Biochemist: What does the starting design look like on its target, a NUDIX domain-containing protein from Sciscionella?

Target: MDVLPFDYYVASLNRKRNSAAAVFYDADGRVLLVEPTHKPHLDLPGGAVEADEPPWQAVAREVYEELGLRRTFAAPVVIDYTPTNERLSEGFVWVFDGGSVTESQAKALELTDPEIGSVALHHLDEVTDRTKPDLVGRITVALEVVNTGGFALCGTIIRYVSRTGIRIPISSRRGDWCLPRGRPLRG

Starting 66-residue minibinder: GSKILRAFIKHYAEIKPLVDDFADNSPNGSSYEHVFKTPDYELTARLTRDENGDVVLDLHLKDLNQ

In silico complex, binder last:
């Protein structure tokens, strides 16, 4: 194989979308969720990674924009691959440990972003009807990893949901990884 | 629905080691099943590895109050 011209090589590289989010939690295992103004589902604080912006800077920017909190972020606790679907091309969701927040701290947040209607601490199992299944899976894994230390690599945890069933791809030749794999990581 | 998702959250810590063990040790074409029984429901966790080596977890909830 001859060496490809550099411009051709660069043009042939695949691109993937990235988003970054943070889990904030309290001593009772509740998670801080935002309610977007125009959407029916709760979400983690976060958003799309912008051009020339690493995910750990994107999560800090979004957390400040949405919650008014200034935080620095380091290693993620979850990196979740999301395959192409009818709405979006393939990508990664980076989930970072935002740390502990108390009820009083959550209530004191000043929401200046018009896209965010409210923020509150929730027990995840109490809001499953307001939270998309893939986010339920992502948060469940993230909260476990926060407790055990390390990080997890996932592929969209919950893809098909019916009233009585969930299918979770674990591994395939395409690399779908819905639950983290391997031995416990050191914290 | 939301009941299956609540069951997933509740049993995740017990499901994960079953998944890890099966994914690490199972031969192609094999399966494993475990049932979590509660007063209100039974949650069946079924793990399969097909002939290509692809591993899938299927969760099925049987509501005992119906």
């Amino acid at each position: 194989m001859d060496v490809l011209p550099f411009d051709y090589y660069v043009a042939s590289l695949n691109r993937k979308r990235n988003s970054a989010a943070a889990v904030f939690y309290d001593a009772d295992g509740r998670v801080l969720l935002v309610e977007p103004t125009h959407k029916p589902h709760l979400d983690l604080p976060g958003g799309a990674v912008e051009a020339d912006e690493p995910p750990w800077q994107a999560v800090a920017r979004e957390v400040y924009e949405e919650l008014g909190l200034r935080r620095t972020f380091a290693a993620p606790v979850v990196i979740d691959y999301t395959p192409t679907n009818e709405r979006l091309s393939e990508g990664f969701v980076w989930v970072f440990d935002g740390g502990s927040v108390t009820e009083s701290q959550a209530k004191a947040l000043e929401l200046t972003d018009p896209e965010i209607g409210s923020v509150a601490l929730h027990h995840l199992d109490e809001v499953t009807d307001r939270t998309k299944p893939d986010l339920v899976g992502r948060i469940t894994v993230a909260l476990e990893v926060v407790n055990t230390g390390g990080f997890a690599l996932c592929g969209t945890i919950i893809r098909y949901v019916s009233r009585t069933g969930i299918r979770i791809p674990i591994s395939s030749r395409r690399g779908d990884w819905c639950l983290p794999r391997g031995r416990p990581l050191r914290g | 629905g939301s009941k299956i998702l609540r069951a997933f959250i509740k049993h995740y810590a017990e499901i994960k080691p079953l998944v890890d063990d099966f994914a690490d040790n199972s031969p192609n074409g094999s399966s494993y099943e475990h049932v979590f029984k509660t007063p209100d429901y039974e949650l069946t966790a079924r793990l399969t590895r097909d002939e290509n080596g692809d591993v899938v977890l299927d969760l099925h909830l049987k509501d005992l109050n119906q």

Structural biologist: Every structure and binding verdict here is predicted, not measured. The binder's first helix lays I4, L5, F8, I9 and Y12 against a largely nonpolar surface. Its third strand pairs with the target's backbone from T164 to S171.

Biochemist: What happens with R6K, K16R and N52D?

Structural biologist: R6 rests against target D125 and T128, K16 meets target P180, and loop residue N52 grazes target R173. The variant is predicted to improve binding and becomes the template. K6 keeps target D125, R16 brushes target E144 and P180, D52 has no lasting contact, and L5 gains target I158. These contacts don't clearly explain the gain.

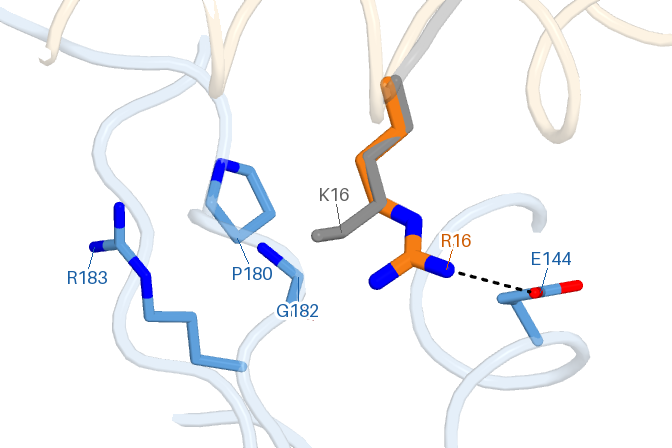
K16R near target E144 and P180, with the old side chain gray, the new one orange and target residues blue. In every panel, a dashed line is a polar contact in that particular model; only those that persist from model to model count as bonds in the text.

Biochemist: And I4V with I9V, in the helix?

Structural biologist: I4 lies against target T164, G165 and I166, and I9 against target L124, D125 and V136. Predicted binding is much stronger, making this the template. The valines keep those partners except target V136, and Y12 loses target V141. G1, S2 and K10 gain target R163, D129 and D125, respectively. Smaller side chains may let the helix settle better.

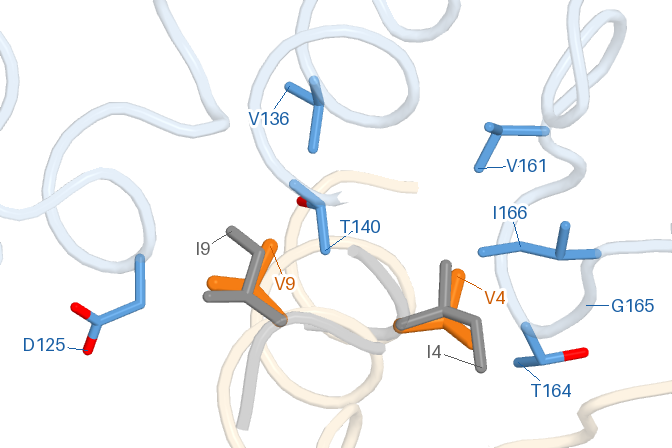
I4V and I9V with target D125, V136, T164 and I166.

Biochemist: What about V9H and A23T?

Structural biologist: V9 touches target L124 and D125, while A23, farther along the helix, has no consistent partner. This is a far poorer predicted binder, with no reliable placement. Histidine may be too bulky and polar for position 9.

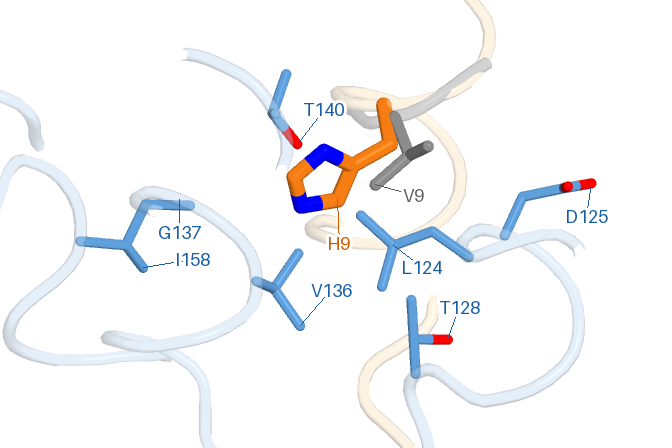
V9H overlaid on the template's pose, near target L124 and D125.

Biochemist: How do Y12N, V56W and D58H fare?

Structural biologist: Y12 contacts target T140 and hydrogen-bonds to target E144. On the strand, V56 leans on target R167 and D58 forms a salt bridge with it. The mutations are expected to hurt badly, leaving the pose uncertain. Losing both aromatic packing and a charge pair could explain it.

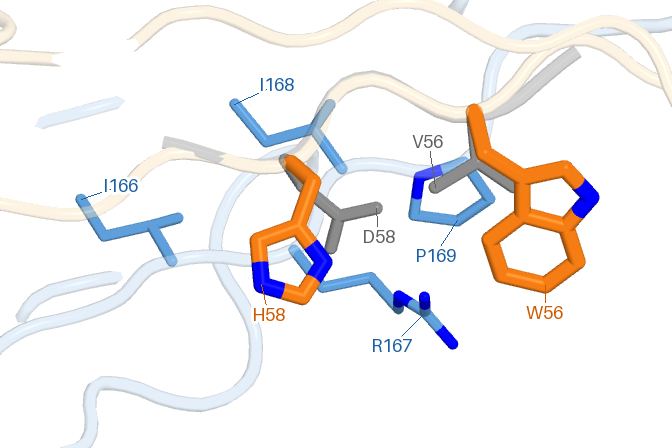
V56W and D58H overlaid on the template's pose, beside target R167.

Biochemist: Take L5T, K6H and R16F.

Structural biologist: L5 nestles among target T128, P133, V136 and I158, and K6 hydrogen-bonds to target D125's backbone. R16 now forms a salt bridge with target E144 and a hydrogen bond to target P180's backbone. Predicted binding is much weaker, with no dependable pose. Threonine may underfill the nonpolar patch, and phenylalanine lacks arginine's polar group.

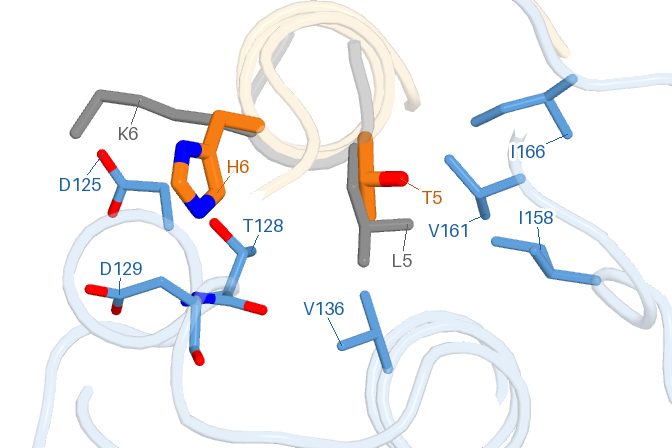
L5T and K6H overlaid on the template's pose, near target D125, V136 and I158.

Biochemist: What if Y12N comes with D54L and D58F?

Structural biologist: Y12 and D58 engage target E144 and R167, while strand residue D54 only skims target S172. The set is predicted to impair binding severely. No trustworthy arrangement emerges, perhaps again because the tyrosine and salt bridge go together.

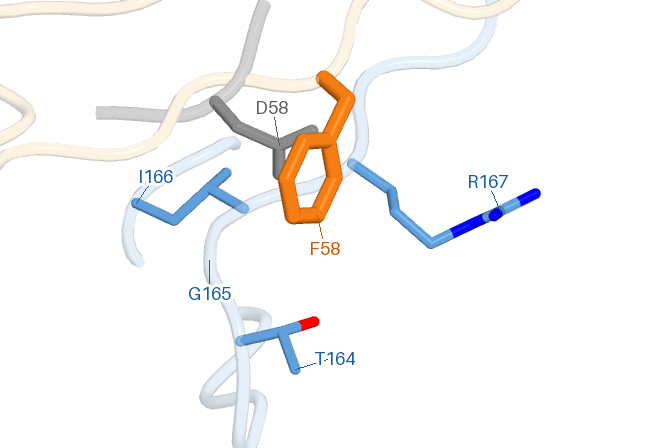
D58F with target I166 and R167.

Biochemist: And R16Q with L59V?

Structural biologist: R16 holds target E144 and P180, and L59 meets target I166 through both backbone and side chain. This is a much poorer predicted binder, and its position is unresolved. Glutamine's missing charge or valine's shorter reach could be responsible.

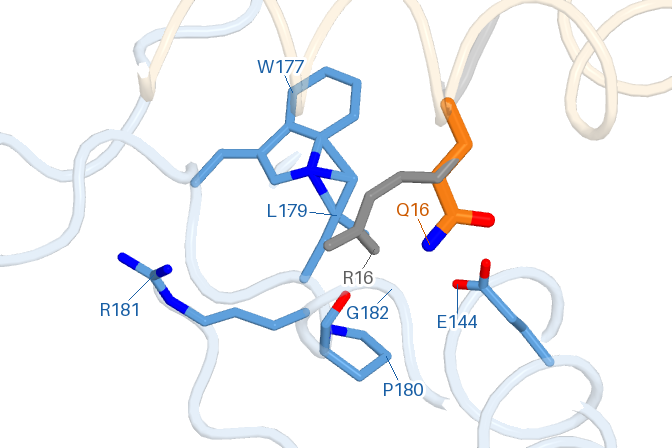
R16Q overlaid on the template's pose, near target E144 and P180.

Biochemist: What do D20H and H60T do?

Structural biologist: Helix residue D20 grazes target G182, and strand residue H60 rests on target T164. They are expected to hurt greatly. H20 does touch target L179 through R181, adding hydrogen bonds to the backbone, but R16 loses its packing against target P180, and T60 merely brushes target T164 and G165. The losses may outweigh the additions.

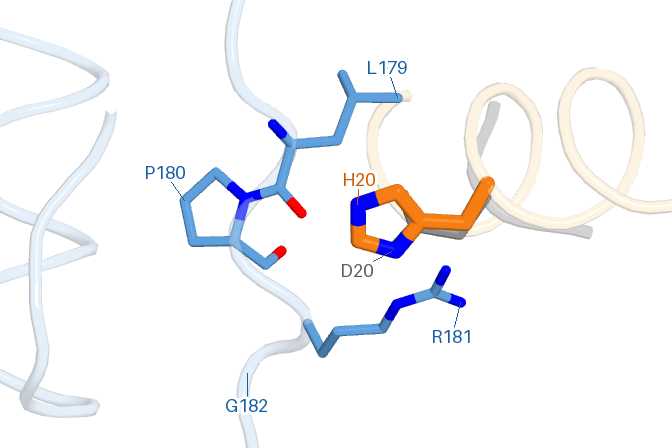
D20H beside target L179, P180 and R181.

Biochemist: Consider G1A, F8Y and R16F.

Structural biologist: Terminal G1 makes a backbone hydrogen bond with target R163, F8 sits among target T140, I158 and I168, and R16 pairs with target E144. Predicted binding is far weaker, without a credible pose. A hydroxyl among the target's isoleucines may be costly, as may losing the charge.

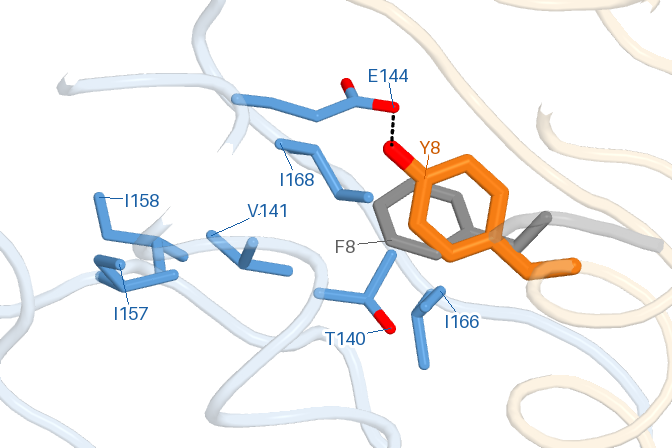
F8Y among target T140, I158 and I168.

Biochemist: How about R16E and L57Y?

Structural biologist: R16 complements target E144, while strand residue L57 lies against target I168 and I170. The pair is predicted to impair binding sharply, and placement is uncertain. Glutamate could repel target E144, and tyrosine could crowd the paired strands.

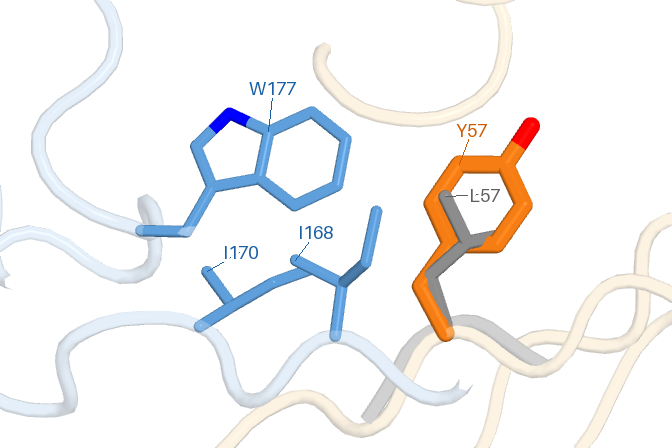
L57Y overlaid on the template's pose, near target I168 and I170.

Biochemist: And G1K, F8Y and Y12E?

Structural biologist: G1 bonds to target R163, while F8 and Y12 share target T140. The result is a far poorer predicted binder with no settled pose. Possibly E12 puts a negative charge beside target E144, though the other mutations could also contribute.

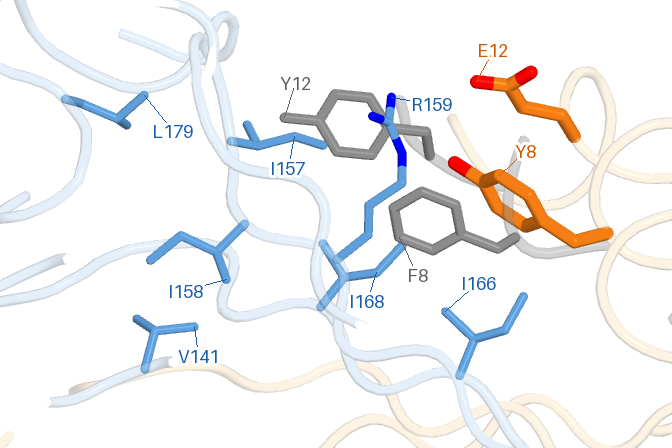
F8Y and Y12E with target V141, I158 and I168.

Biochemist: What comes of R16K, D20A and H60N?

Structural biologist: R16 links target E144 and P180, D20 skims target G182, and H60 meets target T164. Predicted binding is much weaker. K16 keeps the salt bridge but touches target W177 instead of P180. A20 has no stable partner, N60 only grazes target T164 and G165, and L5 and F8 gain target I166. Charge alone may not suffice at position 16, although weakened contact at 60 is another explanation.

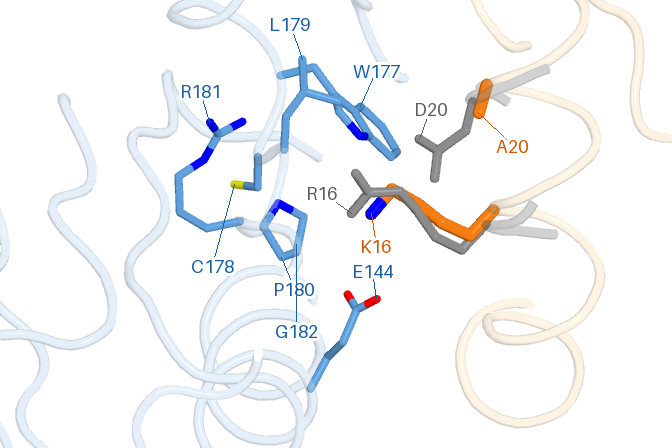
R16K and D20A near target E144, W177 and P180.

Biochemist: Suppose R16K accompanies V56W.

Structural biologist: R16 reaches target E144 and P180, and V56 touches target R167. This is expected to hurt substantially, and no reliable pose results. Lysine may not reproduce arginine's hydrogen bonding, or tryptophan may not fit.

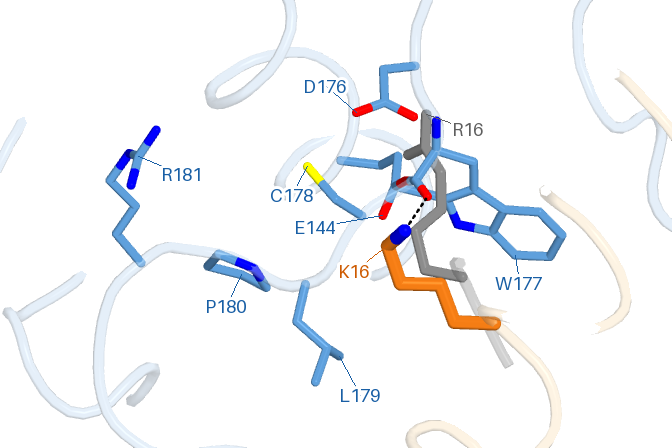
R16K with target E144, W177 and P180.

Biochemist: What about V4Q, Y12N and D20T?

Structural biologist: V4 covers target T164 through I166, Y12 contacts target T140 and E144, and D20 brushes target G182. This is a much poorer predicted binder that cannot be placed with confidence. Polar amides at 4 and 12 plausibly weaken the helix's packing against the target.

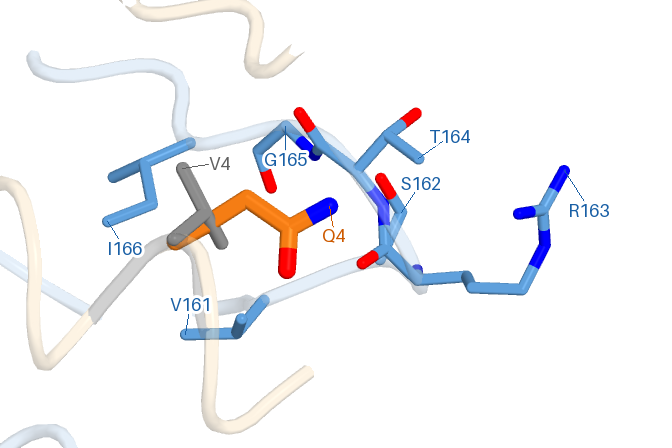
V4Q overlaid on the template's pose, beside target T164, G165 and I166.

Biochemist: And S2A, V4Q and F8Y?

Structural biologist: S2 touches target D129, V4 target T164 through I166, and F8 target T140, I158 and I168. Together the mutations are predicted to impair binding heavily. The pose is doubtful, but burying new polar groups at 4 and 8 is a possible cause.

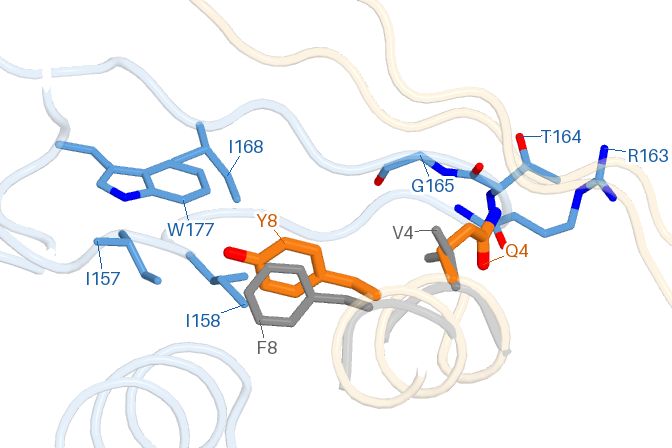
V4Q and F8Y near target I158, T164 and I168.

Biochemist: How does D24E with D58F compare?

Structural biologist: Helix residue D24 and strand residue D58 form salt bridges with target R181 and R167, respectively. Predicted binding is far weaker. The binder shifts: E24 has no persistent contact, F58 meets target V161, G1 loses target R163, and V4 loses target T164 and G165. The bridges may help hold the binder in position.

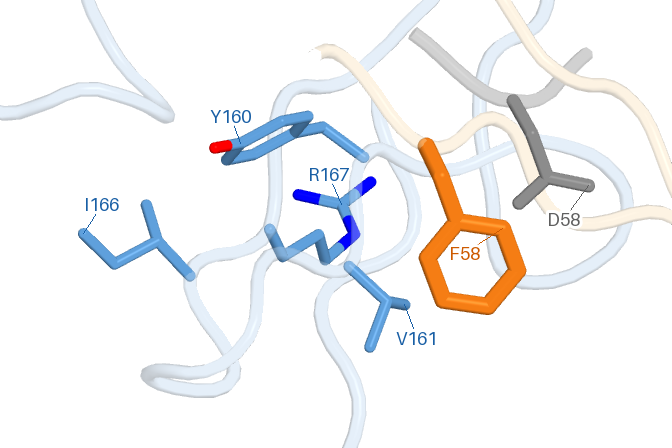
D58F near target V161 and R167.

Biochemist: Which design is best overall?

Structural biologist: The template carrying I4V, R6K, I9V, K16R and N52D. It is a far better predicted binder than the start, with a confidently modelled interface.

Its sequence: GSKVLKAFVKHYAEIRPLVDDFADNSPNGSSYEHVFKTPDYELTARLTRDEDGDVVLDLHLKDLNQ

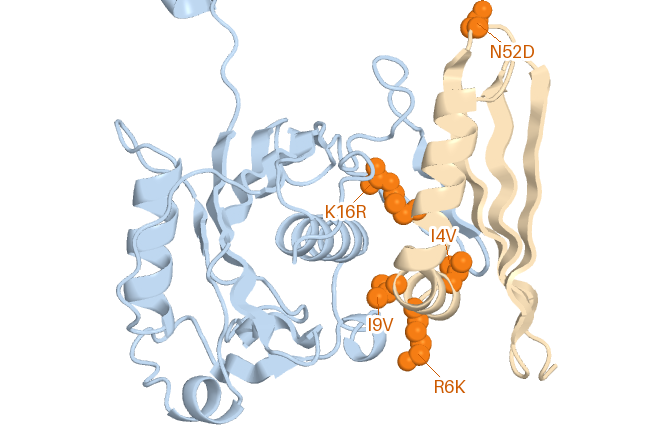
The final complex, with the target pale blue, the binder pale orange and side chains differing from the start as orange spheres.

Biochemist: So what does this target want from a binder?

Structural biologist: The predictions favor a nonpolar helix face, with compact valines at 4 and 9 alongside L5 and F8. They also favor a strand whose V55, L57, L59 and L61 pair with the target's backbone, with H60 against target T164. Around that core, Y12 and R16 engage target E144, K6 and K10 meet target D125, and D24 and D58 balance target R181 and R167.

They disfavor combinations that put polar groups on the nonpolar face, add bulky aromatics to the strand, or replace R16 or the bridging aspartates. Because the mutations always come in groups, each position's individual importance remains an inference.